Biochemist: The target is a bacterial CENP-V/GFA domain-containing protein, possibly just one domain of it: MKTYKGSCHCQTVQFEIQTDFPELTTCDCSICLRKNALMVKVHESKLKILSGEESLTTYTFHTHTAKHYFCSICGIYPFHRKRVTPDHYGVNVYCLEGFDPTGIPVRATDGKGMA

The starting design is an antibody Fv: VH: EVQLVQSGAEVKKPGESLKISCKGSGYDTDSPFIGWVRQMPGKGLEWMGDISIEFNITTYSEKFKVQVTISADKSISTAYLQWSSLKASDTAMYYCARPERLDGSIFLYLLQYWGQGTLVTVSS VL: DIVMTQTPLSLSVTPGQPASISCRSSQSLVNRDGGDNLHWYLQKPGQSPQLLIYKVSNRASGVPDRFSGSGSGTDFTLKISRVEAEDVGVYYCSQYLRRKDTFGQGTKVEIK

Structure prediction before any mutation:
Amino acid sequence: MKTYKGSCHCQTVQFEIQTDFPELTTCDCSICLRKNALMVKVHESKLKILSGEESLTTYTFHTHTAKHYFCSICGIYPFHRKRVTPDHYGVNVYCLEGFDPTGIPVRATDGKGMA
Amino acid sequence: EVQLVQSGAEVKKPGESLKISCKGSGYDTDSPFIGWVRQMPGKGLEWMGDISIEFNITTYSEKFKVQVTISADKSISTAYLQWSSLKASDTAMYYCARPERLDGSIFLYLLQYWGQGTLVTVSS
Amino acid sequence: DIVMTQTPLSLSVTPGQPASISCRSSQSLVNRDGGDNLHWYLQKPGQSPQLLIYKVSNRASGVPDRFSGSGSGTDFTLKISRVEAEDVGVYYCSQYLRRKDTFGQGTKVEIK
Repeated sequence: MKTYKGSCHCQTVQFEIQTDFPELTTCDCSICLRKNALMVKVHESKLKILSGEESLTTYTFHTHTAKHYFCSICGIYPFHRKRVTPDHYGVNVYCLEGFDPTGIPVRATDGKGMA
Repeated sequence: EVQLVQSGAEVKKPGESLKISCKGSGYDTDSPFIGWVRQMPGKGLEWMGDISIEFNITTYSEKFKVQVTISADKSISTAYLQWSSLKASDTAMYYCARPERLDGSIFLYLLQYWGQGTLVTVSS
Repeated sequence: DIVMTQTPLSLSVTPGQPASISCRSSQSLVNRDGGDNLHWYLQKPGQSPQLLIYKVSNRASGVPDRFSGSGSGTDFTLKISRVEAEDVGVYYCSQYLRRKDTFGQGTKVEIK
């Protein structure tokens, strides 16, 4: 596993993840369609906020189980806490420095039951 | 076992610079934080800020943001607290401490491990 | 900023008697994941602070069961069921420090 640094656009929220990028995911639930994010799933022990936590806003809907975070200053959506596996996070890979999706398999997940 | 070892006591005059250190060992992660806490004589504890050793990314208390510089050298697992121009009011005990993440959250930390303290005395 | 207020600031206790320390925060300490973000530290004379209680009521390793914590939201309490000589020192409540968060002022516990 390697460590990757990420941030929102305004650099207020900075974070790191550890992953080997086994796959990337998309989701067709209502919020995922609107945020249009390509994500990697990481365990909570592999996601660390380095600075700017106070600028994260939490959004929940439907069952209020999944927790979606975004920067209150620039609006960028760096990660969310997953509903089915709440010890895991979906991380927006385009927030990662120098990210290149080339060669990483992409899997579409089924989120239509989420409203 | 995590250990934090701080540099020795300092006696300085107002206007002098100072850089004190906190060397960590026994980490269970590749990217530890080190935080700094001030305790003025006879007073309570004050959080000053912390730093990611790996990325040299700092978070400061607003009170201390312009008064000190926190830095790190990851090659020797060491964090620093630095003053460019000391004042008599900087006389205090300075602790480093390691924020440790609590299970079940990426937001919850506590100061599990503490250094032995560095006494800084600033007098003319 | 969140302000942590402890009462009393000083407590003189006969050995074997109970002690109770209150901590109030200016804002709710419920974190984004639904738990209260409140911890207690003990600083014995001449020593570095040490973790005593975390997340309101969980004793740190090696902490005797005579120490207990309770509370929620903005009001929290540390209790010592029977104070012993080794319990002297300054007790601090604290919350998540990485957001410029603070310690309470401290409560000095002494033996009569």

Where do they meet?

Structural biologist: Mostly along the target's strands, plus a loop bearing Glu44 and a helix bearing Glu53 and Glu54. Numbering runs sequentially along each chain, without an antibody scheme. Antibody residues are labelled heavy or light; the others belong to the target. Every structure here, and every gain, loss or lack of change, is computed rather than measured.

Biochemist: What does heavy Tyr109Arg do?

Structural biologist: This CDR-H3 tyrosine only grazes target Lys48, yet the mutation is predicted to be severely damaging. No reliable pose emerges. So slight a contact doesn't explain that; perhaps the ring supports the loop's shape.

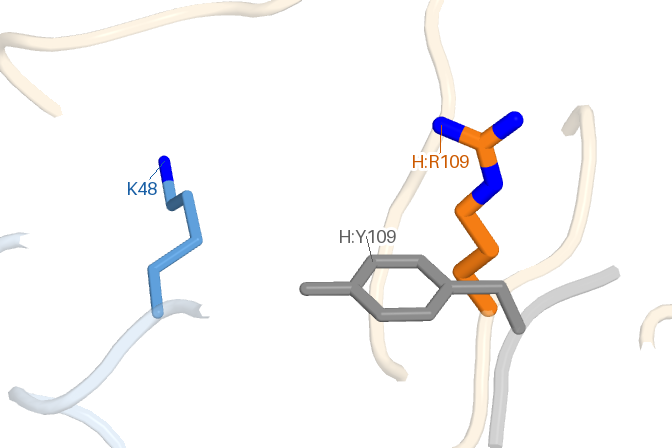
Heavy Tyr109Arg beside target Lys48, with the old side chain gray, the new one orange and the target's residues blue. Dashes in these pictures mark polar contacts in a single prediction; a bond that most other predictions lack is treated as absent in the text.

Biochemist: And heavy Phe55Val, in CDR-H2?

Structural biologist: The phenylalanine lies across target Thr3, Lys5, Glu16 and Leu50. Replacing it is predicted to be very damaging, and the complex cannot be placed with confidence. Valine is hydrophobic too, but probably too short to cover that stretch of strands.

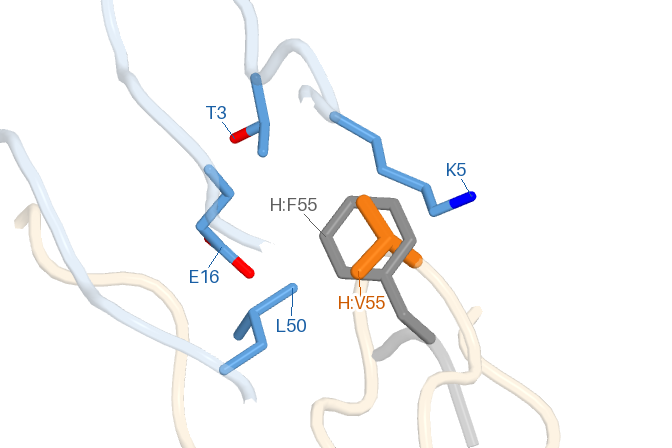
Heavy Phe55Val with target Thr3, Lys5, Glu16 and Leu50.

Biochemist: What about heavy Ser31Phe with light Arg32Ile?

Structural biologist: The CDR-H1 serine hydrogen-bonds to target Glu16 and, through its backbone, Lys48. The CDR-L1 arginine forms a salt bridge with Glu53 and hydrogen bonds to Thr58, Lys67 and the backbone of Glu53 and Leu56. The pair is predicted to be strongly damaging, leaving no dependable pose. Neither new side chain can hydrogen-bond, a plausible cause, though their effects can't be separated.

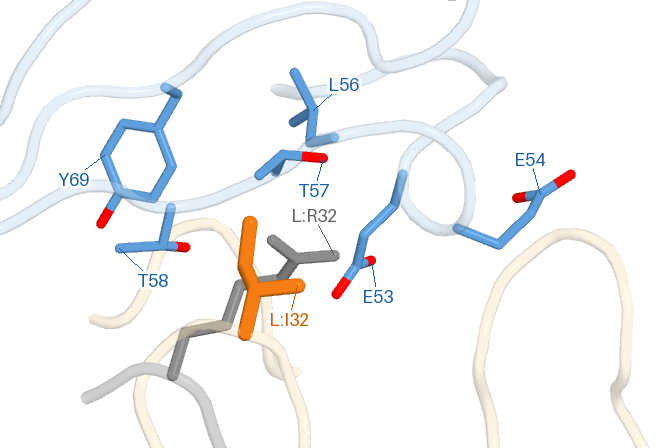
Light Arg32Ile with target Glu53, Leu56, Thr58 and Tyr69.

Biochemist: Suppose the replacements are polar: light Arg32Thr and light Arg98Asn?

Structural biologist: The first arginine holds that network, while the second, in CDR-L3, hydrogen-bonds to the backbone of target Ile49 and Leu50. This mutant is predicted to be damaging. Threonine merely rests against Tyr69, and asparagine bonds to the Glu54 backbone instead. Light Asp33 also loses its salt bridge to target Arg81. Polarity apparently cannot substitute for reach.

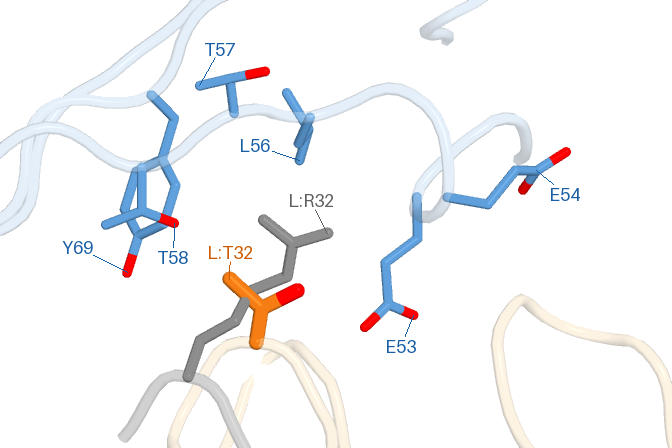
Light Arg32Thr with target Glu53, Leu56, Thr58 and Tyr69.

Biochemist: How does light Arg32Leu with light Asp33Gln fare?

Structural biologist: Beside the arginine's network, the aspartate forms salt bridges with target Lys67 and Arg81. Changing both is predicted to be damaging. Leucine just brushes Thr58 and Lys67, while glutamine hydrogen-bonds to Tyr89. That bond seems poor compensation for the lost charge pairing.

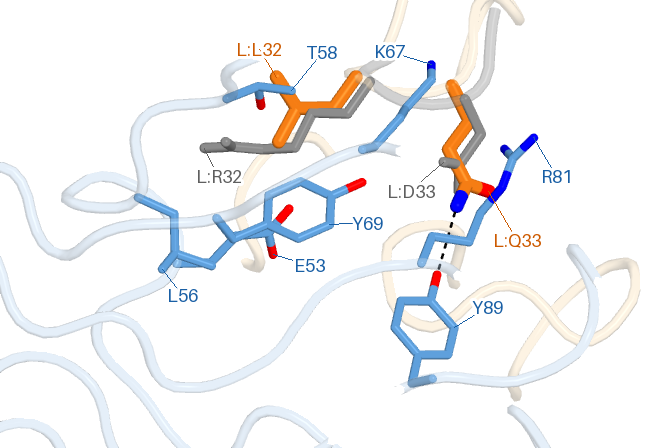
Light Arg32Leu and Asp33Gln with target Glu53, Thr58, Lys67, Arg81 and Tyr89.

Biochemist: And heavy Ile106Val with light Arg99Asn?

Structural biologist: The CDR-H3 isoleucine nestles among target Glu44, Leu47, Ile49, Phe79 and Tyr89; the CDR-L3 arginine leans on Glu54. The predicted effect is damaging. Asparagine keeps that contact and adds a hydrogen bond, but valine no longer reaches Ile49 or Phe79. An underfilled hydrophobic pocket is a likely cause, although the valine isn't isolated here.

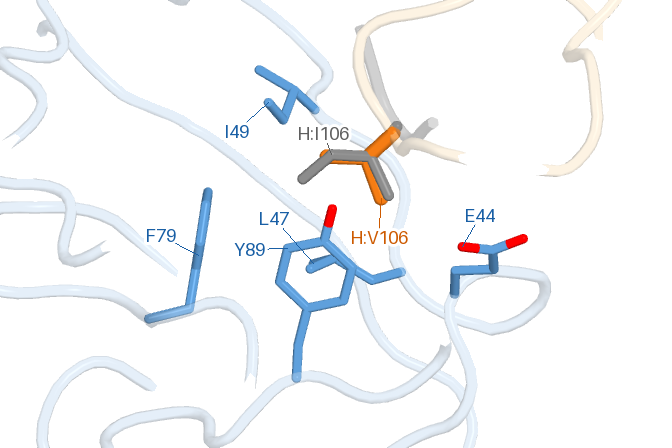
Heavy Ile106Val with target Glu44, Leu47, Ile49, Phe79 and Tyr89.

Biochemist: What if heavy Ile106Val comes with heavy Phe107Ile?

Structural biologist: Next to the isoleucine's pocket, the phenylalanine sits against target Ile49, Glu53, Leu56 and Tyr69. Together the mutations are predicted to be severely damaging, with no trustworthy arrangement of the complex. Shrinking both neighbours probably removes too much hydrophobic packing.

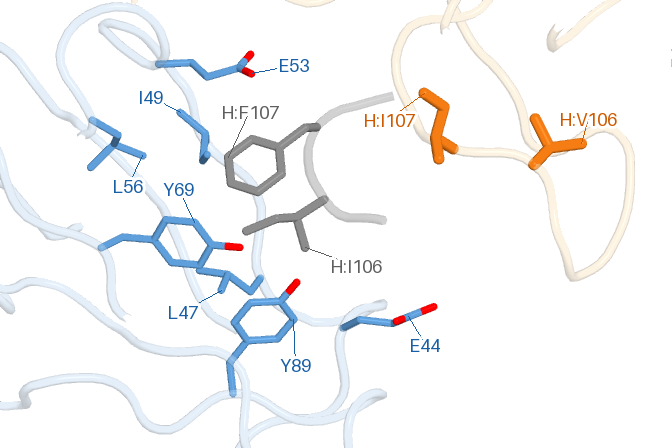
Heavy Ile106Val and Phe107Ile laid onto the earlier design's pose, with target Leu47, Ile49, Leu56, Tyr69 and Tyr89.

Biochemist: What happens with heavy Glu54Gln?

Structural biologist: This CDR-H2 glutamate has no lasting contact with the target. The mutation is predicted to be advantageous, so this mutant replaces the start as the working design. Glutamine only skims Thr3, which hardly explains the gain. Removing a negative charge may ease approach to the strands, where target Glu16 lies.

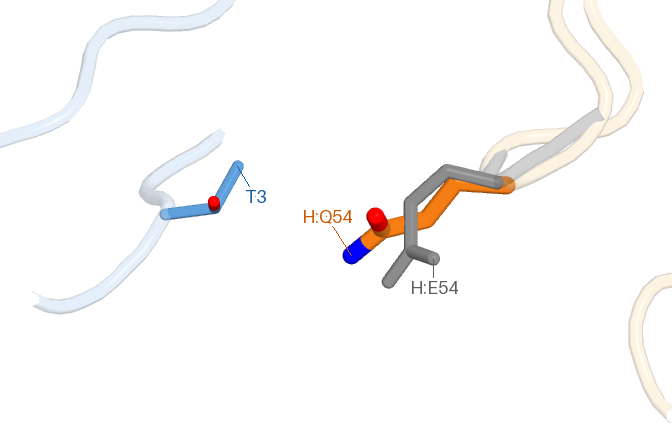
Heavy Glu54Gln beside target Thr3.

Biochemist: And heavy Arg101Asn on that background?

Structural biologist: The CDR-H3 arginine lies against target Glu44 and Ser45, forming a salt bridge with the glutamate. Its replacement is predicted to be damaging. Asparagine makes no persistent contact, and the backbone bond from heavy Gly104 to target Glu44 disappears too. The long, positive side chain probably secures this target loop.

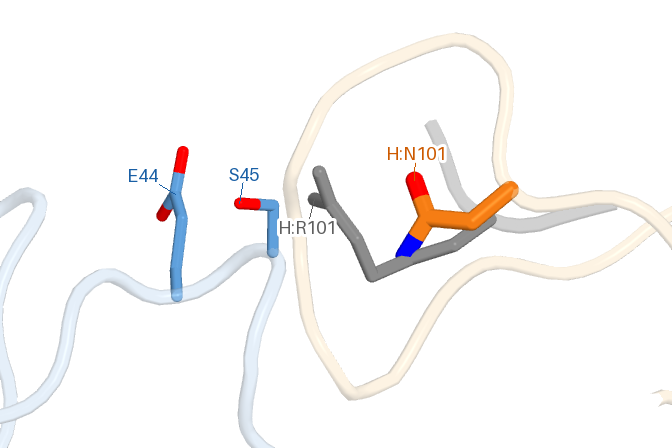
Heavy Arg101Asn with target Glu44 and Ser45.

Biochemist: How about heavy Ile106Arg?

Structural biologist: That isoleucine occupies the pocket lined by target Leu47, Ile49, Phe79 and Tyr89. Arginine there is predicted to be highly damaging, and the pose becomes uncertain. Even with Glu44 nearby, a long, charged group presumably fits badly in such nonpolar surroundings.

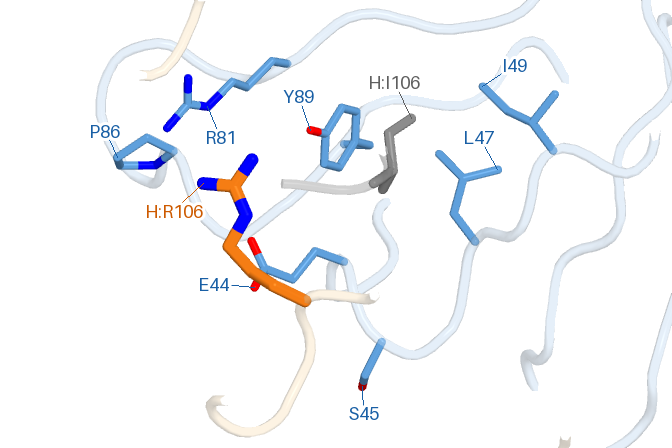
Heavy Ile106Arg laid onto the earlier design's pose, with target Glu44, Leu47, Ile49, Arg81 and Tyr89.

Biochemist: What of heavy Ile57Leu with light Asp33Glu?

Structural biologist: In the working design, the CDR-H2 isoleucine touches target Lys5 and Leu50; the aspartate pairs with Lys67 and Arg81 and hydrogen-bonds to Tyr69. The combination is predicted to be very damaging. Leucine keeps the packing and adds Gln14. Glutamate bonds to Tyr69 and Tyr89 but forms neither salt bridge, and heavy Arg101 loses its bridge to target Glu44. Those missing charge pairs may explain it, but neither mutation can be blamed alone.

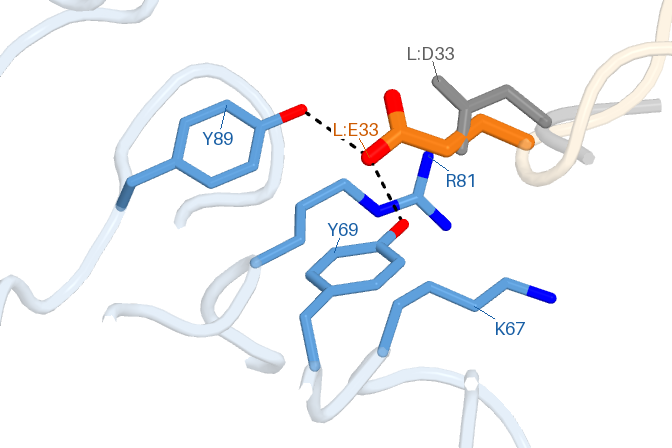
Light Asp33Glu with target Lys67, Tyr69, Arg81 and Tyr89.

Biochemist: And heavy Phe107Asn with light Asp33Tyr?

Structural biologist: The phenylalanine covers the patch around target Ile49 and Leu56, and the aspartate engages Lys67, Arg81 and Tyr69. Predictions make this mutant severely damaging, without a credible pose. It likely sacrifices both hydrophobic contact and charge attraction.

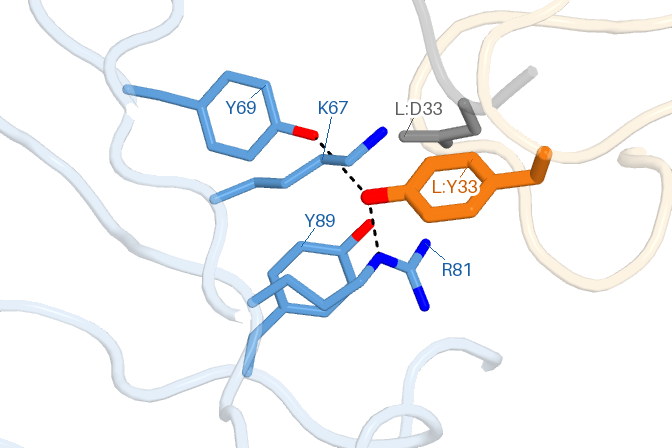
Light Asp33Tyr with target Lys67, Tyr69, Arg81 and Tyr89.

Biochemist: What comes of heavy Asp103Pro with light Arg99Ile?

Structural biologist: The CDR-H3 aspartate sits near target Glu44, also negative, while the arginine has no stable contact in the working design. The pair is predicted to be advantageous, and both are carried forward. Proline lightly touches Glu44, and isoleucine settles against target Glu54. Relief of repulsion, a stiffer loop and added packing could each contribute.

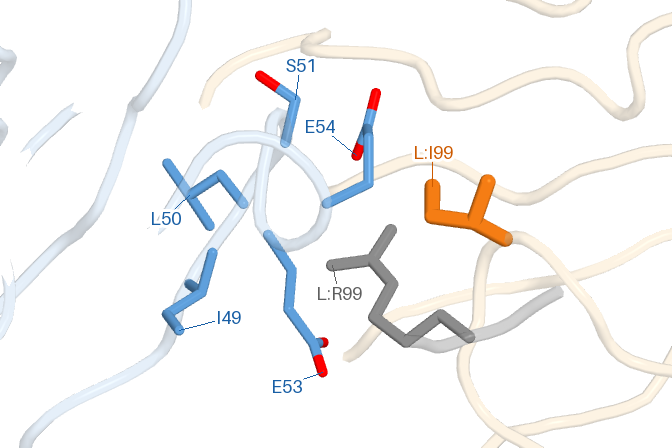
Light Arg99Ile with target Ile49, Leu50, Ser51, Glu53 and Glu54.

Biochemist: How does heavy Phe107Glu with light Asp33Ile compare?

Structural biologist: The ring still meets target Ile49, Glu53, Leu56 and Tyr69, and the aspartate still bridges Lys67 and Arg81. A strongly damaging effect is predicted, with no well-defined complex. Glutamate would bring negative charge to a hydrophobic patch beside Glu53, while isoleucine cannot form salt bridges; either could be responsible.

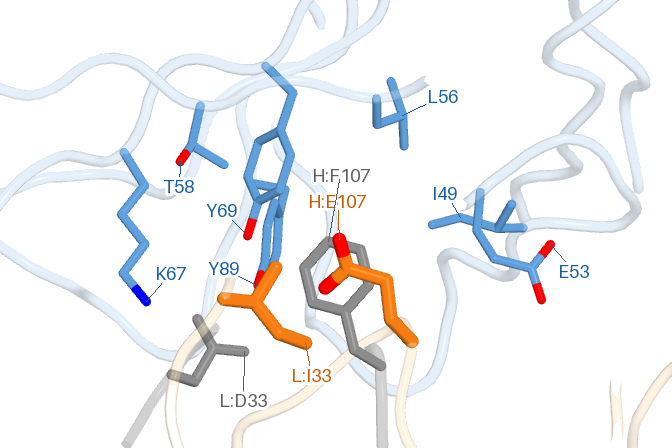
Heavy Phe107Glu and light Asp33Ile with target Ile49, Glu53, Leu56, Lys67 and Tyr69.

Biochemist: And light Asp33Glu with light Ile99Tyr?

Structural biologist: The aspartate pairs with target Lys67 and Arg81, and the isoleucine rests on Glu54. This mutant is predicted to be advantageous and becomes the working design. Glutamate gives up Lys67 but keeps the Arg81 bridge, while packing against and hydrogen-bonding to Tyr69 and Tyr89. The new tyrosine spans Glu53 and Glu54, and the heavy Ile106 backbone gains a bond to target Tyr89. Light Asp33Glu also appeared in a very damaging pair, without the Arg81 bridge, so its value may depend on its surroundings, or the tyrosine may supply the gain.

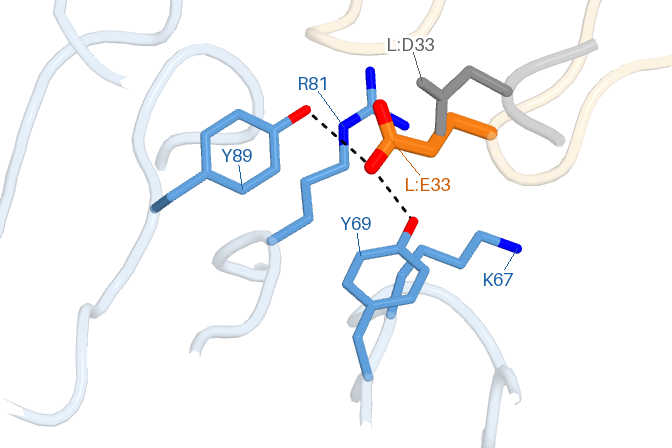
Light Asp33Glu with target Lys67, Tyr69, Arg81 and Tyr89.

Biochemist: What about heavy Ser31Met with light Arg32Ile?

Structural biologist: The serine bonds to target Glu16 and Lys48. The arginine bonds to Thr58 and the backbone of Glu53 and Leu56, and now also touches Tyr69. The mutations are predicted to be damaging. Methionine keeps the backbone bond to Lys48 and lies along Glu16, Gln18, Lys46 and Lys48, but loses the Glu16 hydrogen bond. Isoleucine scarcely reaches Lys67 and Tyr69. The extra packing apparently cannot repay the lost polar contacts.

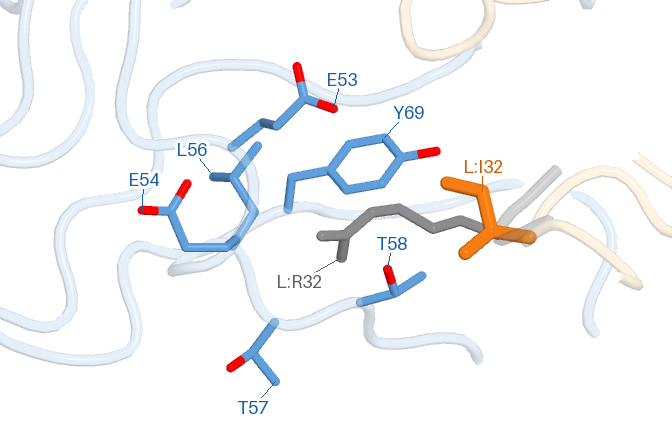
Light Arg32Ile with target Glu53, Leu56, Thr58 and Tyr69.

Biochemist: Which design comes out best overall?

Structural biologist: The one carrying heavy Glu54Gln and Asp103Pro with light Asp33Glu and Arg99Tyr, a set predicted to be highly advantageous over the start: VH: EVQLVQSGAEVKKPGESLKISCKGSGYDTDSPFIGWVRQMPGKGLEWMGDISIQFNITTYSEKFKVQVTISADKSISTAYLQWSSLKASDTAMYYCARPERLPGSIFLYLLQYWGQGTLVTVSS VL: DIVMTQTPLSLSVTPGQPASISCRSSQSLVNREGGDNLHWYLQKPGQSPQLLIYKVSNRASGVPDRFSGSGSGTDFTLKISRVEAEDVGVYYCSQYLRYKDTFGQGTKVEIK

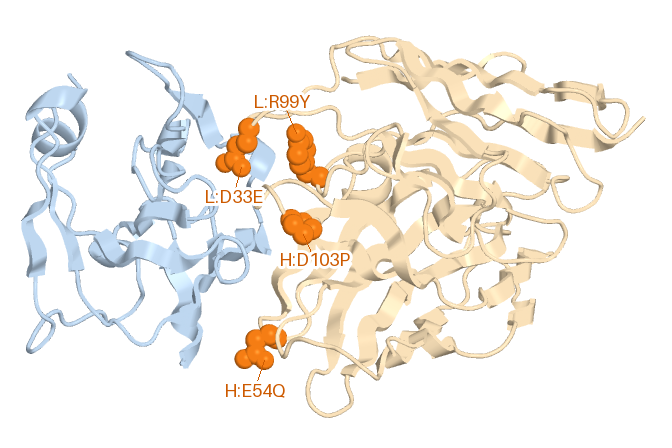
The whole final complex, with the target pale blue, the binder pale orange and side chains that differ from the start as orange spheres.

Biochemist: So what does this target want from a binder?

Structural biologist: The predictions favor substantial hydrophobic side chains on its strands: heavy Ile106 in the pocket by target Leu47, Ile49 and Phe79, heavy Phe107 against Leu56 and Tyr69, and heavy Phe55 over Lys5 and Leu50.

Around these, they favor polar groups with the reach to meet their partners: heavy Arg101 for target Glu44, heavy Ser31 for Glu16, light Arg32 and light Arg98 for exposed backbone, and an acid at light 33 that keeps its bridge to Arg81. At the edges they prefer neutral residues at heavy 54 and 103, and tyrosine at light 99 against the helix. Many of these preferences rest on paired mutations, so individual credit is uncertain.

They argue against shrinking or charging the hydrophobic anchors, shortening the hydrogen-bonding or salt-bridging arginines, and assuming that a residue with little contact, such as heavy Tyr109, is free to change.